# A nanobody against a YqcC-like domain

The nanobody covers a surface of a YqcC-like domain-containing protein made up of one long helix, a short helix and the loops around them. Nonpolar side chains lie here among charged ones and exposed stretches of backbone. All structures and changes in binding described below come from computation, not measurement.

Target sequence: MDQRQRAARLLERIEAELNCLGLWQNQLPSAQALASTEPFAMDTLDFHQWLQFIMLPRMWEIIDGEHPLPQNIAVSPMATHVFHDELEHHESLIRILREFDALLSGTDPLADDV

Starting nanobody: QVQLVESGGGVVQPGRSLRLSCAASGSSGRLLLTGWYRQAPGKQRELVASIYSSRRSINYADSVKGRFTISRDNSKNTMYLQMNSLKPEDTAVYYCYALTFPVASSLNAMRIIYWGQGTQVTVSS

Predicted complex (target, then binder):
Amino acid sequence: MDQRQRAARLLERIEAELNCLGLWQNQLPSAQALASTEPFAMDTLDFHQWLQFIMLPRMWEIIDGEHPLPQNIAVSPMATHVFHDELEHHESLIRILREFDALLSGTDPLADDV
Amino acid sequence: QVQLVESGGGVVQPGRSLRLSCAASGSSGRLLLTGWYRQAPGKQRELVASIYSSRRSINYADSVKGRFTISRDNSKNTMYLQMNSLKPEDTAVYYCYALTFPVASSLNAMRIIYWGQGTQVTVSS
Repeated sequence: MDQRQRAARLLERIEAELNCLGLWQNQLPSAQALASTEPFAMDTLDFHQWLQFIMLPRMWEIIDGEHPLPQNIAVSPMATHVFHDELEHHESLIRILREFDALLSGTDPLADDV
Repeated sequence: QVQLVESGGGVVQPGRSLRLSCAASGSSGRLLLTGWYRQAPGKQRELVASIYSSRRSINYADSVKGRFTISRDNSKNTMYLQMNSLKPEDTAVYYCYALTFPVASSLNAMRIIYWGQGTQVTVSS
């Protein structure tokens, strides 16, 4: 599979994992919340809402529109920060996000023990 | 810099239909989400319907589900709101909006929201 196909599979796995965790919601946040100027929209959205309503739709727009894939991304460190008290419960989601970071950035930022 | 131009508003009797259009033009920014809000006199602006640019995930306000349909024609860069079975309670100024990413942006880039000028819909006997 090429990089775009692998990215698309990871996006599907992120959605599936959010559903499995009960974090996928039906209600769309307000337009103002979605237009937050803060990183990860952390002033208006929970991290899982940022994944569902911002990150996933933008990545699908990039993939389906055949635009250049983003590089130098680091979503998994934010996940470990947000879920620090419940790391075991969110282990599968964090692992998928590590794969996503590694795929787009060319290396897994968490793979090296040195 | 996206510019949104709305059309299709008017005065209609209850039970009739209207179709609103929102044509987007301008900047090469990436469209994430577009849709309609409405504002009746003395009330807050409320969501009516939204559609994502990719995967076409659609959200409707409960008050319009089954009566209103949002759609998008990518070839014309135009969004539509088909409003059937109109009620006096639907009387409002309808605003289209677009949530975009700047052209040179990362996953954490600031989202920019654009609003149309508004078009009046009046449902009255």

Numbering runs sequentially along each chain and follows no antibody scheme. Every swap is in the nanobody, and each mutant is built on and compared with the baseline, the best design up to that point.

## 1. Arg30→Gly, Leu107→Val

This mutant is a better predicted binder than the starting design. In CDR1, Arg30 lay against the target's Glu61 and His67 and hydrogen-bonded to the latter, while glycine only grazes Arg58 and Glu61. In CDR3, Leu107 touched the target's Met55, Met59, Pro70, Ile73 and Phe100. Valine keeps the methionines and proline and trades the rest for Trp50.

Nearby, the nanobody's Gly29 gains a backbone hydrogen bond to the target's Arg58, and its Ser54 switches hydrogen bonding from Trp60 and Asp64 to the Pro57 backbone. A compact hydrophobic side chain may suit the methionine patch, though neither swap can be credited alone. Both enter the baseline.

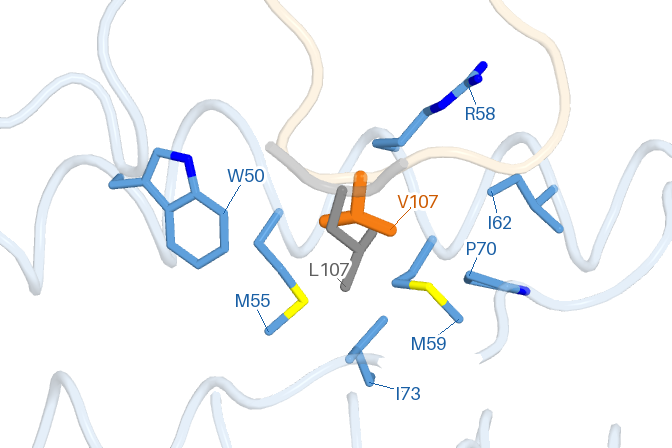
Leu107→Val among the target's Trp50, Met55, Met59, Pro70 and Ile73, with the old side chain gray, the new one orange and target residues blue. Each close-up shows one of several predicted models, with close polar atoms joined by dashes; the text goes by what most predictions agree on, which may be fewer bonds.

## 2. Tyr52→Glu, Asn59→Asp

Predicted binding is sharply reduced, and the model cannot place the nanobody reliably. In CDR2, Tyr52 rests on the target's Leu28, Phe53 and Pro57 and hydrogen-bonds to the Phe53 backbone, while Asn59 also touches Leu28. The swaps remove an aromatic ring and bring negative charge to a nonpolar patch, where shedding water is probably costly. The baseline stays.

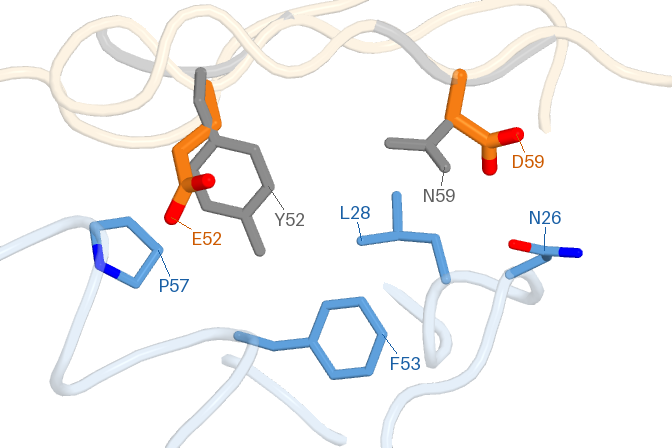
Tyr52→Glu and Asn59→Asp laid onto the baseline pose, near the target's Leu28, Phe53 and Pro57.

## 3. Gly29→Ser, Ala104→Leu, Ser106→Thr

These swaps are computed to be highly unfavorable, leaving the binding mode uncertain. Gly29 in CDR1 and Ser106 in CDR3 both hydrogen-bond through their backbones to the target's Arg58, which Ala104 just brushes. Each replacement is bulkier and could disturb the loop shapes around that arginine. None is kept.

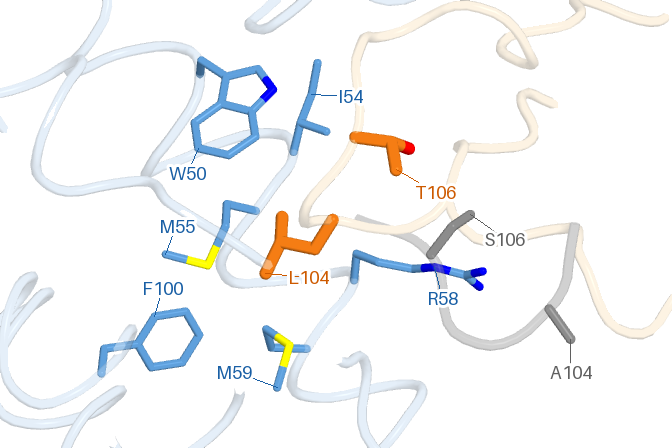
Ala104→Leu and Ser106→Thr on the baseline pose, beside the target's Ile54, Met55, Arg58 and Met59.

## 4. Phe101→Tyr, Val107→Ala

The result is a much poorer predicted binder with no dependable placement. Phe101 in CDR3 leans on the target's Arg58, and tyrosine adds a hydroxyl that would need a partner if buried. Alanine probably falls short of filling the space Val107 occupies among the target's Trp50, Met55, Met59 and Pro70. The baseline keeps both residues.

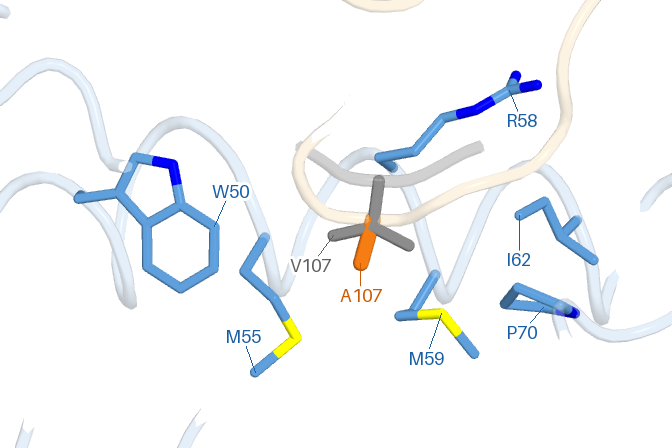
Val107→Ala with the target's Trp50, Met55, Met59 and Pro70.

## 5. Leu31→Glu, Arg55→Tyr, Tyr97→Leu

Predicted binding falls steeply, and no clear complex emerges. Arg55 in CDR2 lies along the target's Trp60 and forms a salt bridge with Asp64, which tyrosine cannot do. Glutamate at CDR1 position 31 puts a like charge near the target's Glu61, and leucine at CDR3 position 97 removes a ring that touches Ala31. Any of these could contribute, and all are dropped.

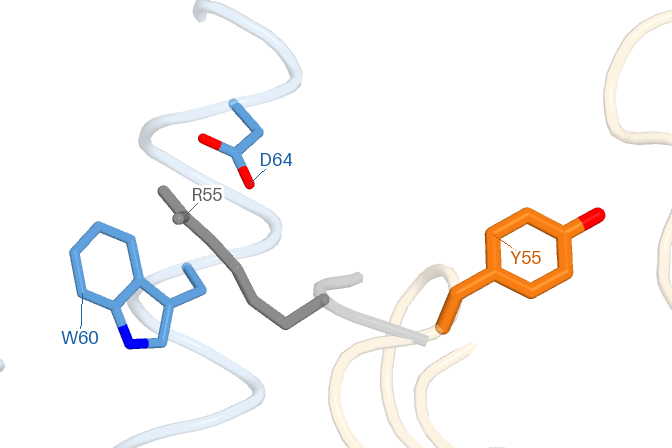
Arg55→Tyr laid onto the baseline pose, next to the target's Trp60 and Asp64.

## 6. Gly29→Asn, Leu33→Met

This CDR1 pair is computed to be strongly unfavorable, with the nanobody's position left unresolved. Gly29 offers its backbone to the target's Arg58, and Leu33 touches the target's Leu28. As with serine earlier, a side chain at position 29 may alter the loop, while flexible methionine may fit less snugly than leucine. The baseline is retained.

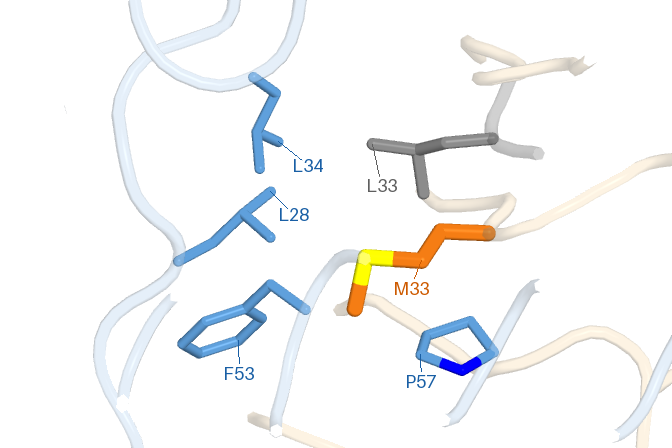
Leu33→Met near the target's Leu28, Leu34, Phe53 and Pro57.

## 7. Leu99→Trp, Ser105→Thr

Here predicted binding is greatly reduced, and the docking is unreliable. Leu99 in CDR3 sits against the target's Leu34 and Ala35 on the short helix, where an indole ring may be too large. Ser105 hydrogen-bonds to the target's Pro68 backbone, and threonine keeps the hydroxyl but adds a methyl that could misalign it. Neither swap carries forward.

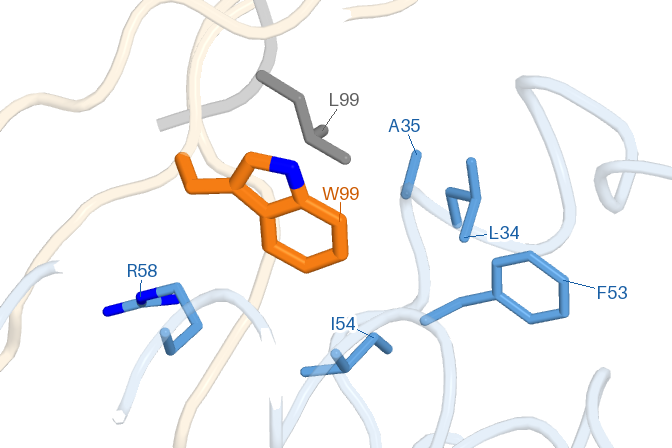
Leu99→Trp beside the target's Leu34, Ala35, Phe53 and Ile54.

## 8. Leu99→Gln, Asn108→Leu, Met110→His

This CDR3 mutant is a far poorer predicted binder and adopts a different pose. Position 99 leaves the target's Leu34 and Ala35 to hydrogen-bond with Arg58. Asn108 touched the target's Pro39, Phe40 and Trp50 and hydrogen-bonded to the Phe40 backbone, whereas leucine settles among Met55, Met59, Ile73 and Phe100. Position 110 moves from the target's Thr37 to Pro39.

The backbones at 108 and 110 now also bond to Arg58, but the new contacts apparently do not repay the loss of the old arrangement. The mutant is set aside.

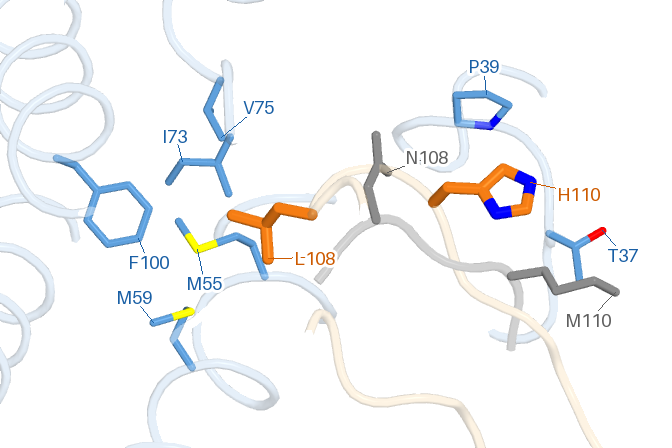
Asn108→Leu and Met110→His with the target's Thr37, Pro39, Met55, Met59, Ile73 and Phe100.

## 9. Gly30→Arg, Leu32→Tyr, Leu33→Trp

Predicted binding drops heavily, and the model settles on no trustworthy pose. Leu32 in CDR1 fits against the target's Ile54, Pro57 and Arg58, and Leu33 against Leu28. The starting design docked with Arg30, so crowding by the aromatic rings is the likelier explanation, although it is not isolated. The baseline stands.

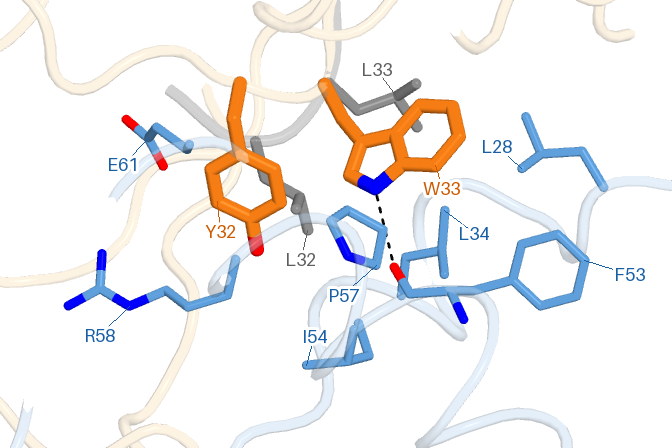
Leu32→Tyr and Leu33→Trp near the target's Leu28, Ile54, Pro57 and Arg58.

## 10. Leu32→Ile, Ser54→Arg, Phe101→His

The combination is computed to be very unfavorable and yields no convincing complex. Ser54 in CDR2 sits close to the target's Trp60 and Glu61 and hydrogen-bonds to the Pro57 backbone. Arginine would complement the nearby acids but may not fit. Isoleucine shifts the branch point at position 32, and histidine offers the target's Arg58 a smaller, more polar ring than Phe101 does. All are discarded.

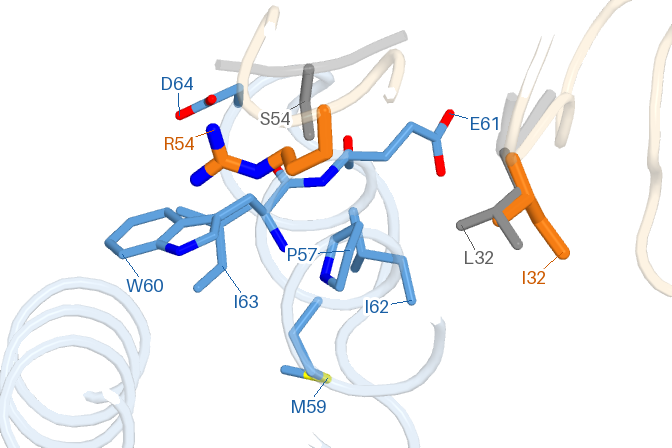
Ser54→Arg and Leu32→Ile on the baseline pose, along the target's Pro57, Trp60, Glu61 and Asp64.

## 11. Asn108→Gly, Met110→Gly, Arg111→Gln

Predicted binding is improved by these CDR3 swaps. Gly108 gives up asparagine's side-chain contacts but holds the target's Phe40 through a backbone-to-backbone hydrogen bond. Gly110 only skims the target's Ser36, Thr37 and Arg58, where methionine had rested on Thr37. Like the arginine before it, Gln111 touches the target's Ile54 and bonds to the Leu34 and Ser36 backbones, and it adds a hydrogen bond to Arg58.

In CDR2, Ser53 gains a bond to the target's Glu61, and Ser54 returns from Pro57 to Trp60 and Asp64. The nanobody's Gly29 and Val103 lose their backbone bonds to Arg58. Removing a positive charge near Arg58 may help, as may the freedom glycine gives the loop, but the effects cannot be separated. This mutant becomes the baseline.

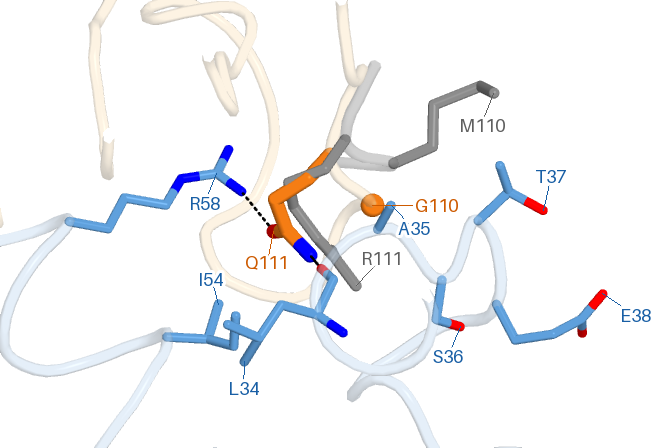
Arg111→Gln and Met110→Gly by the target's Leu34, Ser36, Thr37, Ile54 and Arg58.

## 12. Ser54→Arg, Val103→Ser, Ala104→Leu

This is a much poorer predicted binder, whose orientation remains in doubt. Ser54 now nestles against the target's Trp60, Glu61 and Asp64, a close fit that arginine would probably disrupt. Serine at CDR3 position 103 removes nonpolar surface that meets the target's His67. Ala104 has no consistent target contact, so the role of leucine is unclear. The baseline is unchanged.

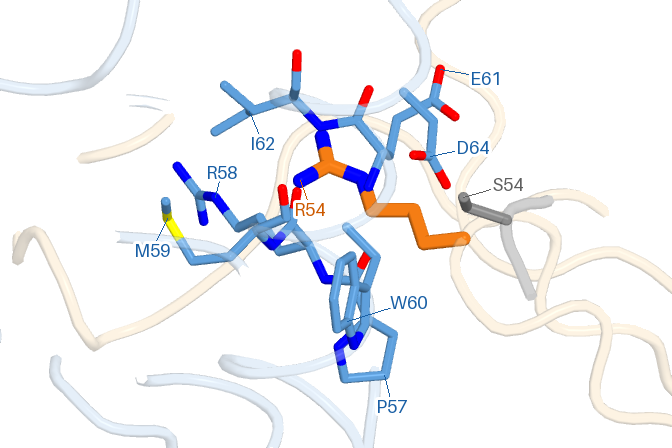
Ser54→Arg laid onto the baseline pose, facing the target's Pro57, Trp60, Glu61 and Asp64.

## 13. Ser54→Arg, Ser106→Thr

Again predicted binding is severely reduced, with no reliable pose. Arginine removes the hydroxyl of Ser54, which hydrogen-bonds to the target's Asp64 and the Trp60 backbone. Threonine adds branching where the Ser106 backbone meets the target's Arg58. Every mutant with Arg54 has fared badly, suggesting limited room, though each carries other swaps. Both serines stay.

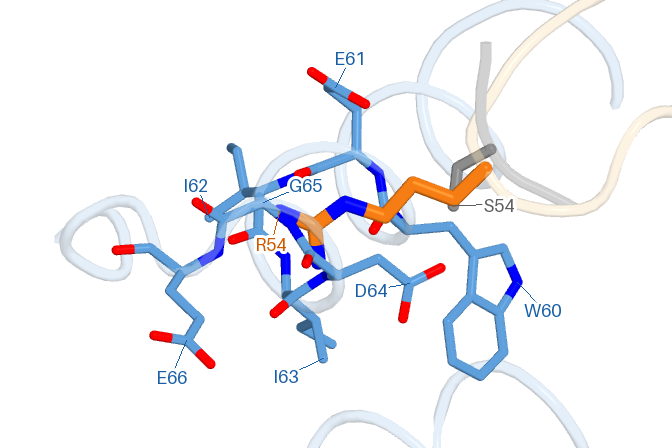
Ser54→Arg on the baseline pose, with the target's Trp60, Glu61, Asp64 and Glu66.

## 14. Leu31→Ile, Ala109→Ile, Ile113→Val

These swaps are computed to be markedly unfavorable. Each position keeps its target contact: 31 still grazes Glu61, the backbone at 109 still bonds to Arg58, and 113 still touches Ala35. The nanobody's Val107 and Trp115 even gain contacts with Trp50 and Ala31, respectively.

However, Ser53 loses its bond to the target's Glu61, and Gly108 its bond to Phe40. A branched neighbor at 109 might strain the loop, but the contacts do not fully explain so large a drop. The swaps are not adopted.

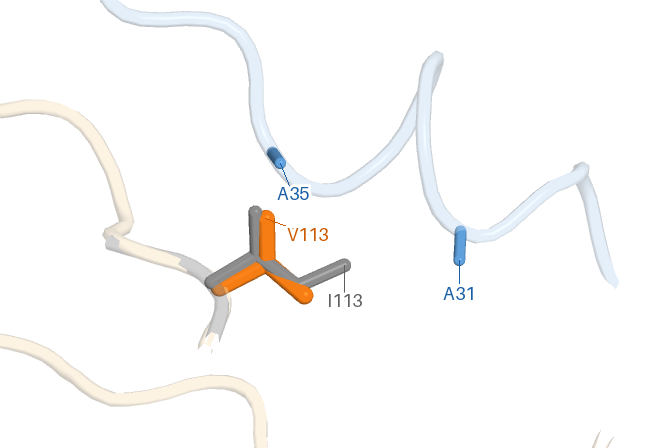
Ile113→Val beside the target's Ala31 and Ala35.

## 15. Ala104→Leu, Gln111→Arg

The mutant is a far poorer predicted binder. Position 104 stays clear of the target with either residue. Arg111 preserves the contacts with the target's Leu34, Ser36 and Ile54 but loses glutamine's hydrogen bond to Arg58. Elsewhere, Ser53 lets go of the target's Glu61 and Phe101 leaves Glu61 and Ile62, while Val107 gains Trp50.

This fits a preference for a neutral side chain beside Arg58. Yet Leu104 has also appeared only in poorer mutants and may affect loop shape. The baseline keeps Ala104 and Gln111.

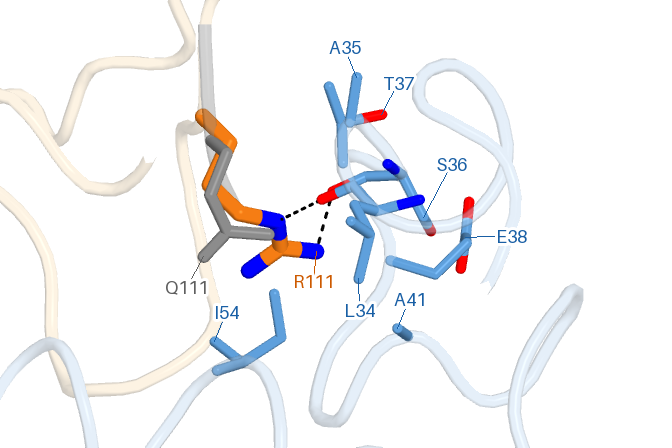
Gln111→Arg near the target's Leu34, Ser36, Glu38 and Ile54.

## 16. Leu33→Tyr, Leu99→Phe

Predicted binding is much reduced, and the nanobody cannot be positioned with confidence. Leu33 lightly touches the target's Leu28 and Leu34, while Leu99 rests on Leu34 and Ala35. Aromatic rings may crowd this corner. Since methionine at 33 and glutamine at 99 also appeared in poorer mutants, leucine's shape and nonpolar character may matter as well as its size. Neither swap is kept.

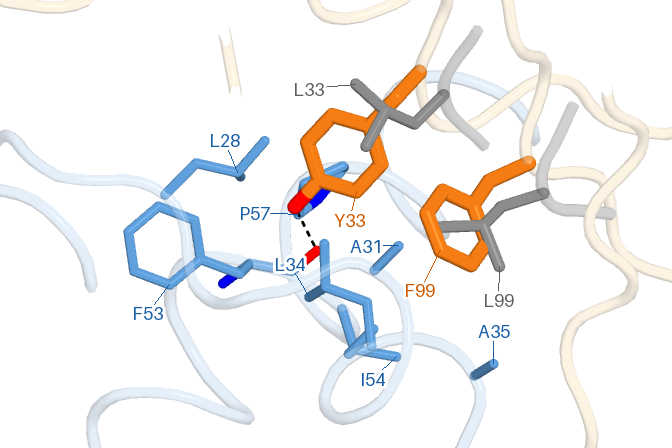
Leu99→Phe and Leu33→Tyr around the target's Leu28, Leu34, Ala35 and Phe53.

## The best design

Mutant 11 is the best overall, carrying Arg30→Gly, Leu107→Val, Asn108→Gly, Met110→Gly and Arg111→Gln. It is a far better predicted binder than the starting nanobody, and its interface is modelled with confidence.

Final nanobody: QVQLVESGGGVVQPGRSLRLSCAASGSSGGLLLTGWYRQAPGKQRELVASIYSSRRSINYADSVKGRFTISRDNSKNTMYLQMNSLKPEDTAVYYCYALTFPVASSVGAGQIIYWGQGTQVTVSS

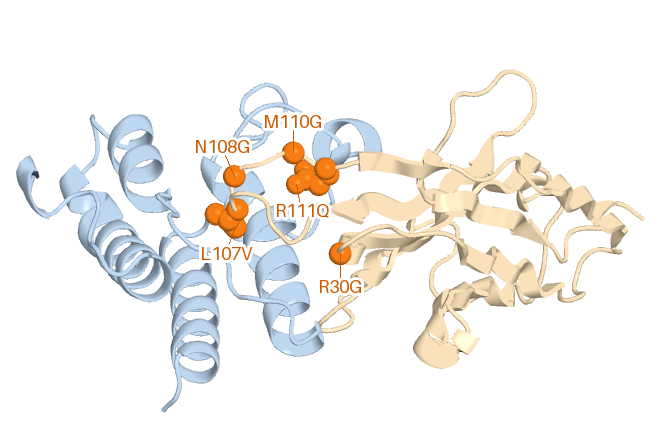
The whole final complex, with the target pale blue, the nanobody pale orange and side chains that differ from the start as orange spheres.

## What the predictions favor on this target

Because swaps were always combined, preferences at single positions are inferences. The modelled interface centers on the target's Arg58, which bonds to the nanobody backbone at Pro102, Ser106 and Ala109 and to Gln111, with Leu32 and Phe101 alongside. The predictions favor a neutral polar residue at 111 and small residues nearby, including glycine at 108 and 110 along the target's Ser36–Phe40 loop.

The nonpolar patches favor closely sized partners: Val107 for the target's Met55, Met59 and Ile73, Leu99 for Leu34 and Ala35, and the aromatic Tyr52 for Leu28, Phe53 and Pro57. The nanobody's Tyr37 and Tyr97 cover the target's Ala31. At the acidic end of the long helix, the favored arrangement pairs small hydroxyls at Ser53 and Ser54 with the target's Glu61 and Asp64, while Arg55 supplies the salt bridge to Asp64.

The predictions argue against acids facing the target's Leu28 patch, aromatic rings at nanobody positions 32, 33 and 99, arginine at 54 or 111, and added bulk in the CDR3 stretch that wraps around the target's Arg58.